# Substitutions in a minibinder against a thioredoxin-like fold protein

The target is a thioredoxin-like fold domain-containing protein from Hyphomicrobiales.

Target sequence: MCAALLLAGAIGSARAAELLYVHDTGCPYCRAFDEQVRPAYGKTPEGRRAPLRQVEFRSTDLAAFALKRPVRYTPTFILVEGGTEIGRIEGFPGDEFFWSRLGQLLESVP

Starting binder sequence: QRIIRRIIRRLKRQARRLLVKLVKQQERLERQQRQQGHQRRQQRRQQRRLRIRIRIIEIILDII

Folding the sequences together gives this model.
């Protein structure tokens, strides 16, 4: 009985990671991400491992996460695991650097 | 070892950019079909070809 509960707890973190996309309306670099990366994001291995979750900059939804510091820029991409920030990409640096930085962040996830 | 990793990085970049382009084209075609309703056979062939290309790129990204 107790052993099954422990295994269920481990299974509960199987979908562990998300990429928070902190977005604001009228943000030019958000528009660039939406045009250059977002259409294909969910069809990549990175996107399946860390599904994209759009969060509006002024919403209270960020309060549900344990962030290392406040969000001050849009876009900001925050890799979270179990609701805790692993790392972030502040701004959109272009598609090539975005993928490279995301890959580095994903390598640090247990 | 380093040369192979650099080649894979470039292939990933090219594949991702092509994937974005094909997904955008697929979305445009789907919008046209909903609006017109008639040009079925040629659009269905085009949609099938796009789905296959997208699937191939997804597989390539999984293995490299």
């Amino acid at each position: 009985m107790c052993a099954a509960l422990l295994l269920a707890g481990a299974i509960g973190s199987a979908r562990a990671a998300e990429l928070l996309y902190v977005h604001d309306t009228g943000c030019p670099y958000c528009r660039a991400f939406d045009e250059q990366v977002r259409p294909a994001y969910g069809k990549t291995p990175e996107g399946r491992r860390a599904p994209l979750r759009q969060v509006e900059f002024r919403s209270t939804d960020l309060a549900a996460f344990a962030l290392k510091r406040p969000v001050r820029y849009t876009p900001t991409f925050i890799l979270v695991e179990g609701g805790t920030e692993i790392g972030r990409i502040e701004g959109f640096p272009g598609d090539e650097f975005f993928w490279s930085r995301l890959g580095q962040l994903l390598e640090s996830v247990p | 070892q380093r040369i192979i990793r650099r080649i894979i990085r470039r292939l990933k970049r090219q594949a991702r950019r092509l994937l974005v382009k094909l997904v955008k084209q697929q979305e445009r075609l789907e919008r046209q079909q909903r609006q017109q309703g008639h040009q079925r056979r040629q659009q269905r062939r085009q949609q099938r070809r796009l789905r296959i290309r997208i699937r191939i790129i997804e597989i390539i990204l999984d293995i490299i």

All structures and outcomes are computed rather than measured, with each mutant judged by how its predicted interface scores.

## R to Y at position 13, R to D at position 16

Problem: How does this mutant compare with the starting binder, the first template?

Solution: Predicted affinity decreases sharply. In the template's first helix, R13 forms a salt bridge with target E96, while R16 pairs with target E46 and lies against W99. The mutant has no reliable placement, plausibly because it removes two positive charges and puts an acid near an acidic patch.

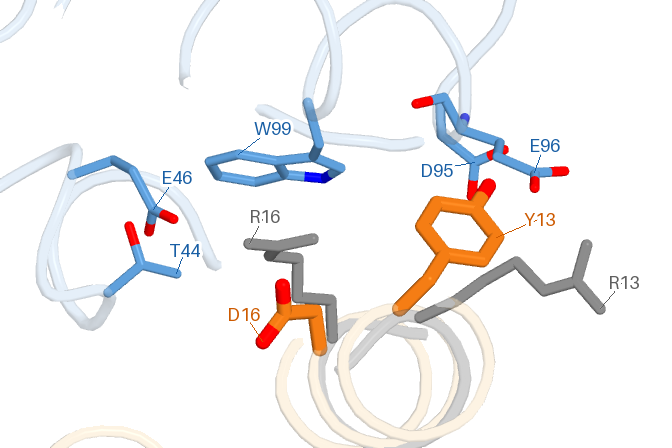
Y13 and D16 overlaid on the template's pose near target E46, E96 and W99, with old side chains gray, new ones orange and target residues blue. Here and below, any dashes link polar atoms that lie close in one sampled model; the text counts only contacts that most of the models share.

## K to W at position 24, L to A at position 61

Problem: What follows from enlarging one side chain and shrinking another?

Solution: The mutant is far inferior by the score. Binder K24 hydrogen-bonds to the backbone of target E35, and L61, in the second helix, rests on target P45. Docking becomes uncertain: tryptophan may not reproduce that bond, and alanine offers less nonpolar surface.

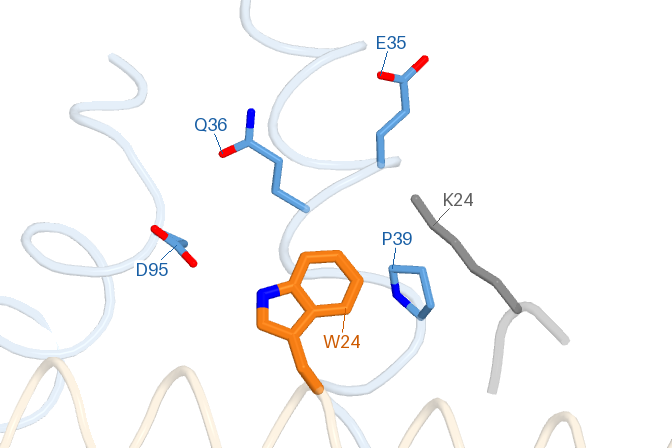
W24 overlaid on the template's pose near target E35 and P39.

## K to R at position 12, L to I at position 61

Problem: Do these conservative substitutions matter?

Solution: Predicted affinity is essentially unchanged, and the template stays. Position 12 makes no lasting target contact either way, and I61 meets target P45 as leucine does.

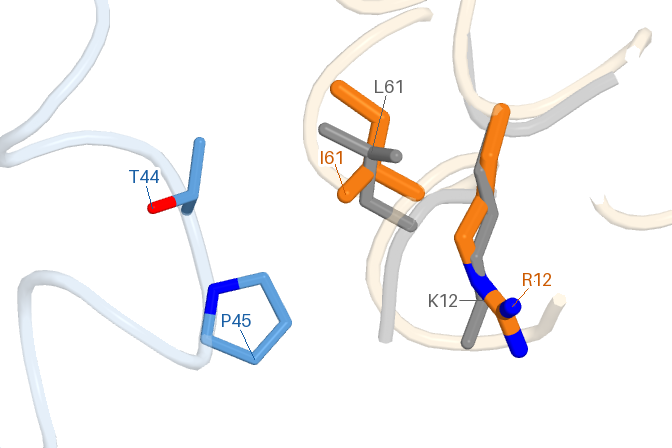
Substitutions R12 and I61, with target T44 and P45.

## V to I at positions 20 and 23

Problem: What does an extra carbon at each site do?

Solution: Predicted affinity falls steeply. In the first helix, V20 sits against target Q36 and P39, and V23 against target P39 and K43. The mutant cannot be placed with confidence, suggesting little spare room at one or both sites.

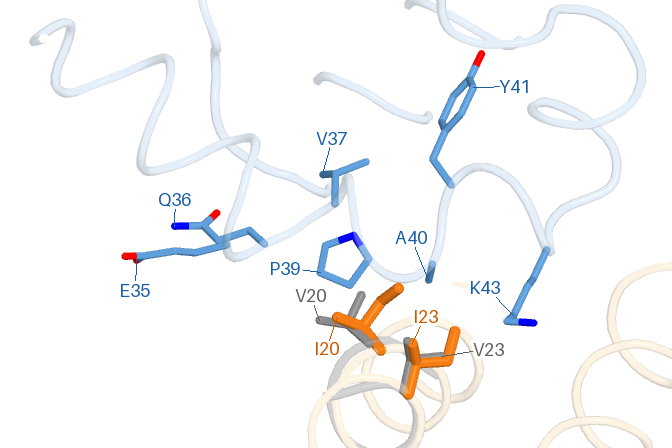
I20 and I23 overlaid on the template's pose near target Q36, P39 and K43.

## R to M at position 16, I to L at position 54

Problem: How does this less charged mutant fare?

Solution: It scores far below the template and has no dependable pose. Methionine cannot keep R16's salt bridge to target E46, and leucine may alter how position 54, in the second helix, fits against target K43. Either could be responsible.

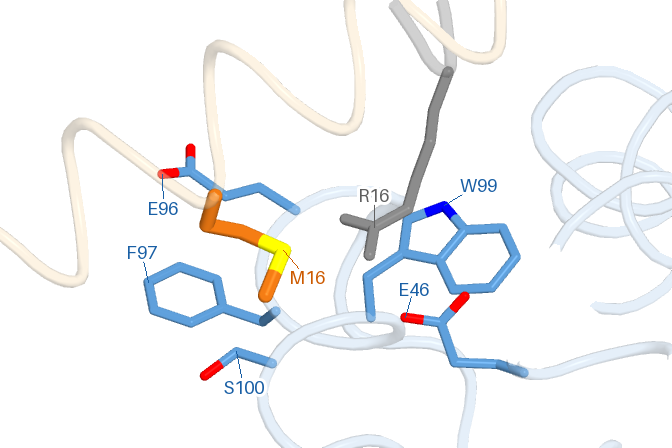
M16 overlaid on the template's pose near target E46 and W99.

## L to F at position 19, L to I at position 61

Problem: What happens when both leucines are reshaped?

Solution: Predicted affinity decreases greatly. Binder L19 nestles against target A40 and K43, whereas the mutant's placement is unresolved. Since I61 is tolerated in an earlier mutant, the bulky ring at 19 is the likelier cause.

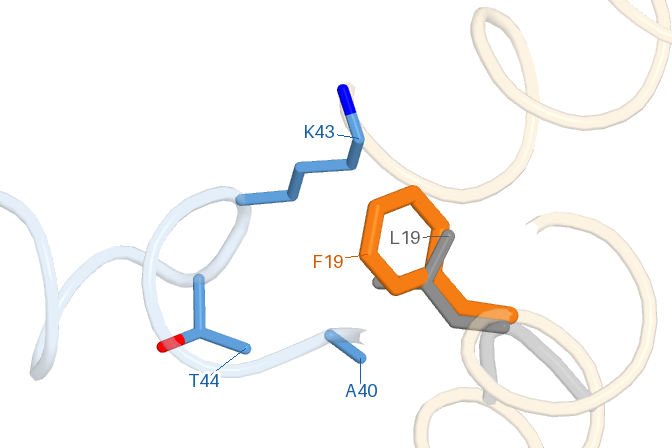
F19 overlaid on the template's pose near target A40 and K43.

## V to P at position 23, E to Q at position 58

Problem: What is the effect of a proline and a neutral amide?

Solution: By the score, this mutant is much inferior. Binder V23 touches target P39 and K43, and E58 forms a salt bridge with that lysine. No convincing complex emerges. Proline probably disturbs the first helix, though its effect is not isolated.

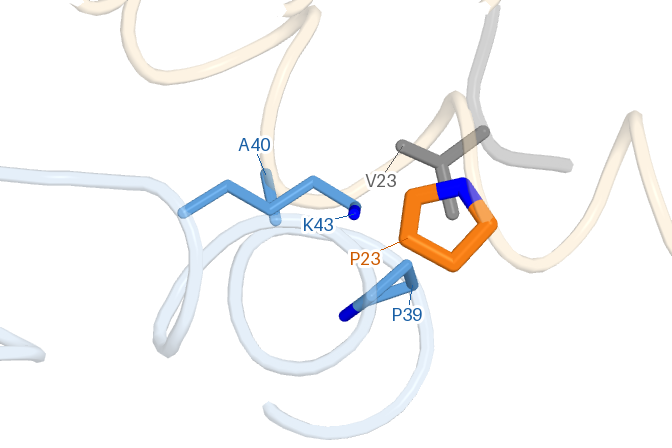
P23 overlaid on the template's pose near target P39 and K43.

## Q to R at position 42, E to M at position 58

Problem: How do these second-helix substitutions fare?

Solution: Predicted affinity increases, and this mutant becomes the template. Position 42 has no stable target contact before or after. M58 gives up the salt bridge but still lies against target K43, whose hydrocarbon stem may suit a nonpolar neighbor. Neither substitution can be credited alone.

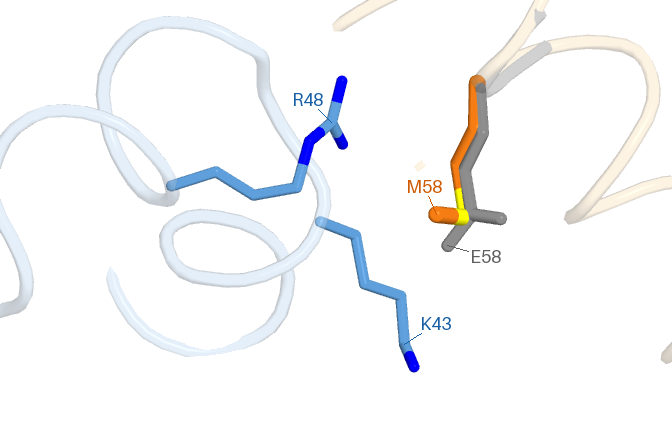
The M58 substitution, with target K43 and R48.

## K to N at position 24, I to D at position 54

Problem: What do short polar side chains do here?

Solution: The result is far inferior by the score, with no trustworthy pose. Asparagine may be too short to reach the backbone of target E35 as K24 does. Aspartate could attract target K43, but sacrifices I54's nonpolar contact with it.

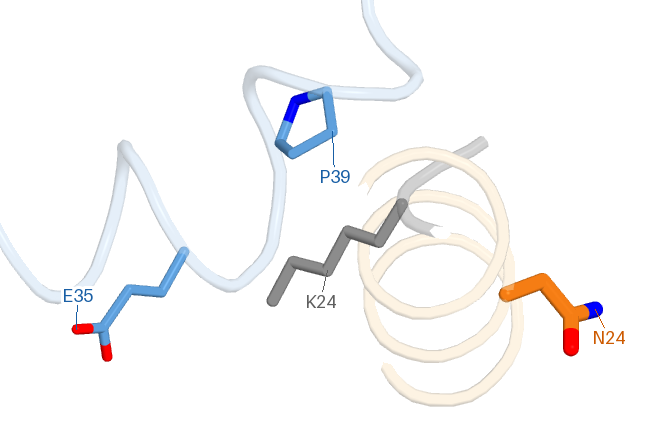
N24 overlaid on the template's pose near target E35 and P39.

## R to I at position 9, R to F at position 16

Problem: What if two first-helix arginines become hydrophobic?

Solution: Predicted affinity drops heavily, and docking is uncertain. Binder R9 only grazes target E96, so losing R16's bridge to target E46 seems the larger cost. Phenylalanine might pair with target W99, but nothing suggests that it compensates.

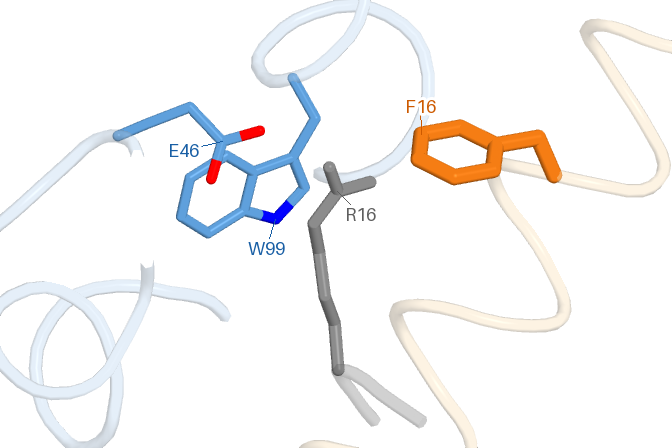
F16 overlaid on the template's pose near target E46 and W99.

## L to D at position 19, I to E at position 54

Problem: How does an added acid on each helix fare?

Solution: A large decrease in predicted affinity follows. Binder L19 and I54 both press against target K43, and the mutant finds no reliable pose. Despite its charge, this lysine appears to favor nonpolar packing from these positions.

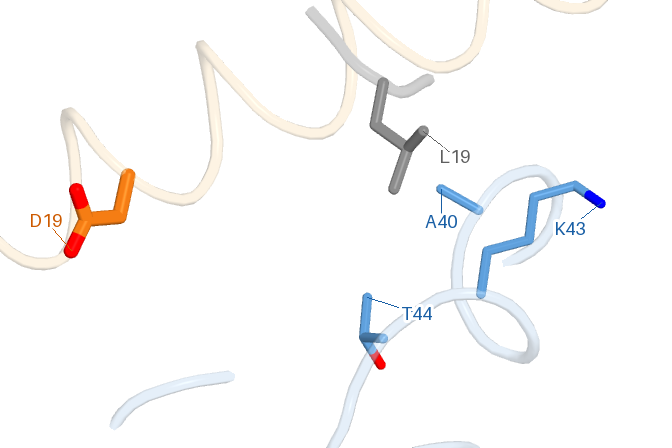
D19 overlaid on the template's pose near target A40 and K43.

## R to Q at position 17, D to R at position 62

Problem: What comes of removing one charge and reversing another?

Solution: The mutant is inferior by the score. Binder R17 pairs with target D95, and binder D62 with target R48. Afterwards, Q17 merely brushes target D95 and R62 grazes target P45. The two lost salt bridges probably explain the decline.

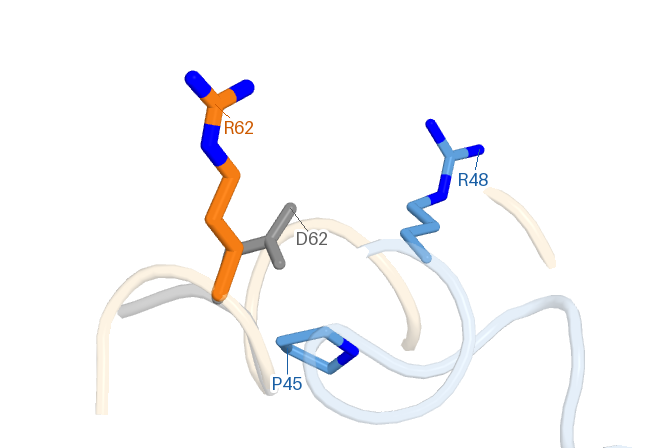
The R62 substitution, with target P45 and R48.

## L to W at position 61, D to F at position 62

Problem: What do aromatic rings do at the second helix's end?

Solution: Predicted affinity decreases markedly, and the binder's placement is unclear. Tryptophan may crowd target P45 where L61 fits, and phenylalanine cannot keep the salt bridge to target R48.

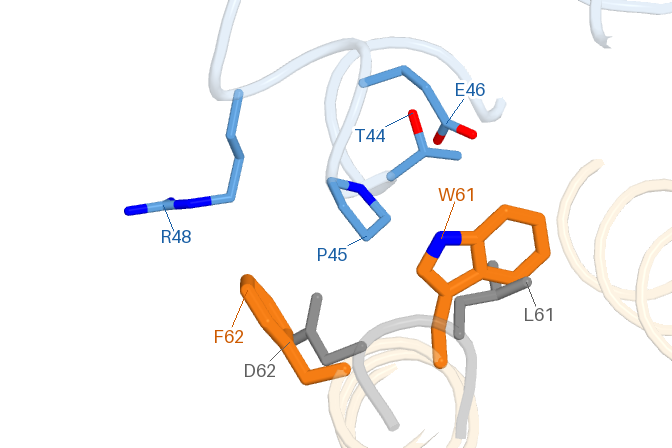
Substitutions W61 and F62, with target P45 and R48.

## Q to E at position 26, I to V at position 57

Problem: Does a modest change in each helix matter?

Solution: The mutant is far superior by the score and becomes the template. Neither position contacts the target consistently, before or after, so contacts do not explain the gain. Altered helix packing or overall charge is possible, and the two substitutions' effects cannot be separated.

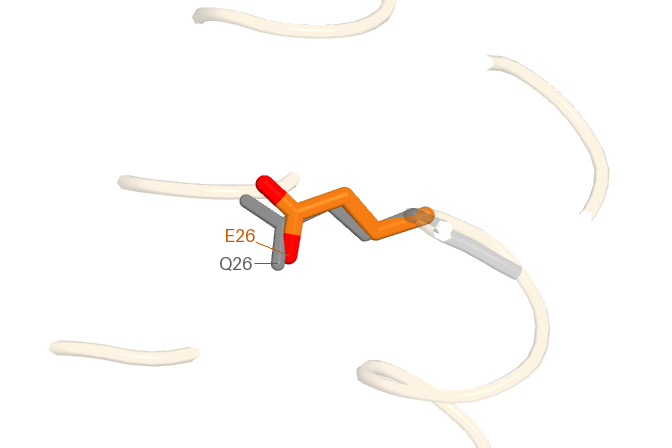
The E26 substitution, with no target residue close enough to draw.

## R to K at position 53, D to E at position 62

Problem: What happens when charges stay but shapes change?

Solution: Predicted affinity decreases. Position 53 remains without a lasting target contact, while E62 keeps the bridge to target R48 and adds contact with P45. These contacts offer no clear reason for the loss.

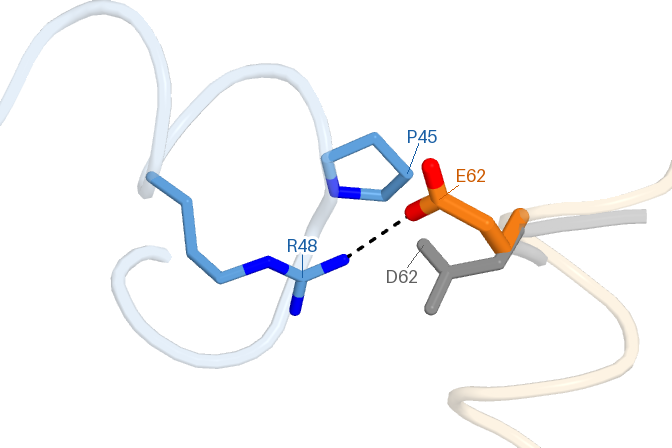
The E62 substitution, with target P45 and R48.

## I to P at position 4, R to Q at position 44

Problem: How does the template respond to this pair?

Solution: The mutant is much inferior by the score. Neither site engages the target steadily in either design. Proline may fray the first helix, or losing R44 may affect the second, but contacts cannot settle this.

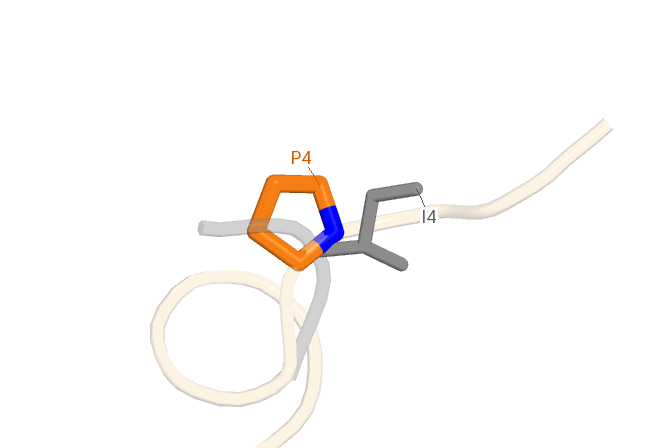
The P4 substitution, with no target residue close enough to draw.

## R to Q at position 44, D to E at position 62

Problem: How do these previously seen substitutions behave together?

Solution: Predicted affinity decreases strongly. E62 again meets target P45 and R48, and Q44 has no steady target partner, leaving the drop unexplained. Both mutants carrying Q44 fare badly, which casts suspicion on it without isolating it.

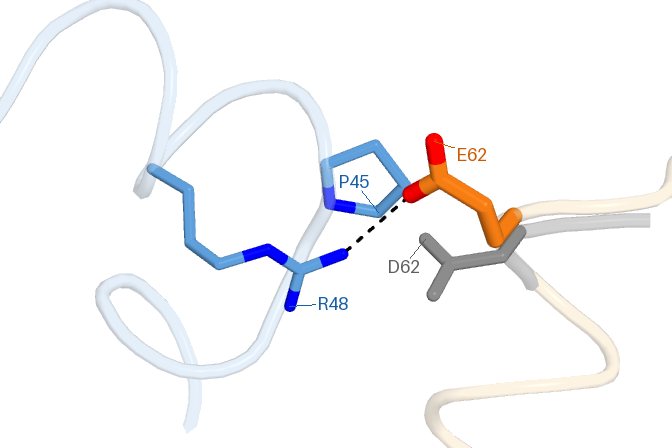
The E62 substitution beside target P45 and R48.

## D to E at position 62, I to L at position 64

Problem: What if E62 accompanies a change at the binder's tail?

Solution: This pairing is far inferior by the score. E62 retains the bridge to target R48 and touches P45, while loop position 64 has no persistent target contact either way. The contacts give no explanation, but every E62 mutant loses, suggesting that the shorter aspartate is preferred.

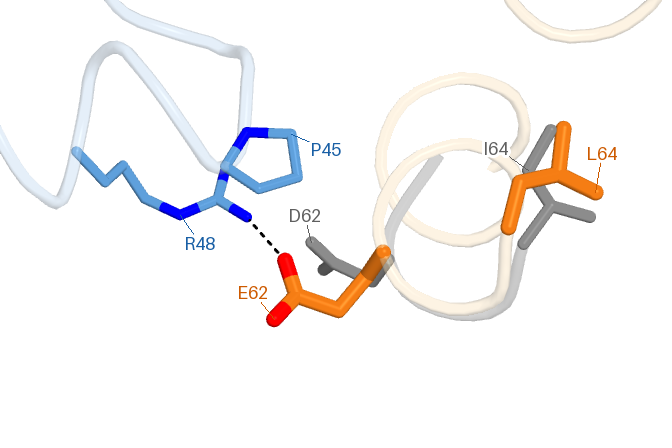
Substitutions E62 and L64, with target P45 and R48.

## What the predictions favor

The best design, far superior to the start by the score, carries Q to E at position 26, Q to R at position 42, I to V at position 57 and E to M at position 58.

Final binder sequence: QRIIRRIIRRLKRQARRLLVKLVKQEERLERQQRQQGHQRRRQRRQQRRLRIRIRIVMIILDII

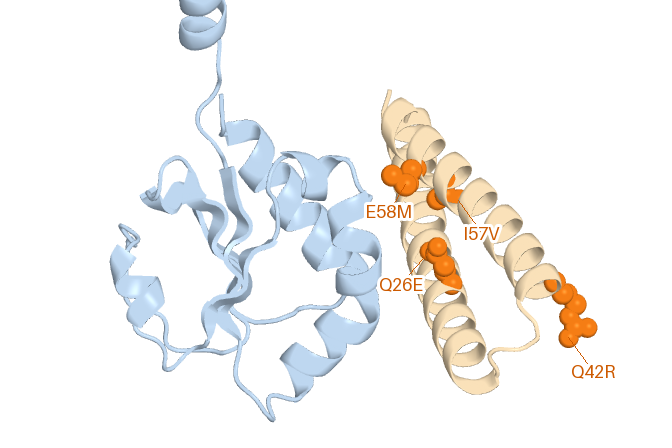
The final complex, with the target pale blue, the binder pale orange and side chains that differ from the start as orange spheres.

The predictions favor a closely fitted aliphatic center: binder L19, V20, V23, I54 and M58 around target P39, A40 and K43, with leucine or isoleucine at 61 against target P45. Around it, they favor complementary charges. Binder R13, R16 and R17 pair with target E96, E46 and D95 respectively, binder D62 pairs with target R48, and binder K24 reaches the backbone of target E35. Binder E26, R42 and V57 are worth retaining, although they lack steady target contacts.

Because the substitutions come in pairs, individual cautions are inferences. The predictions disfavor bulkier or acidic side chains in the center, proline within helices, replacing R16 or K24, and changing D62, even to glutamate.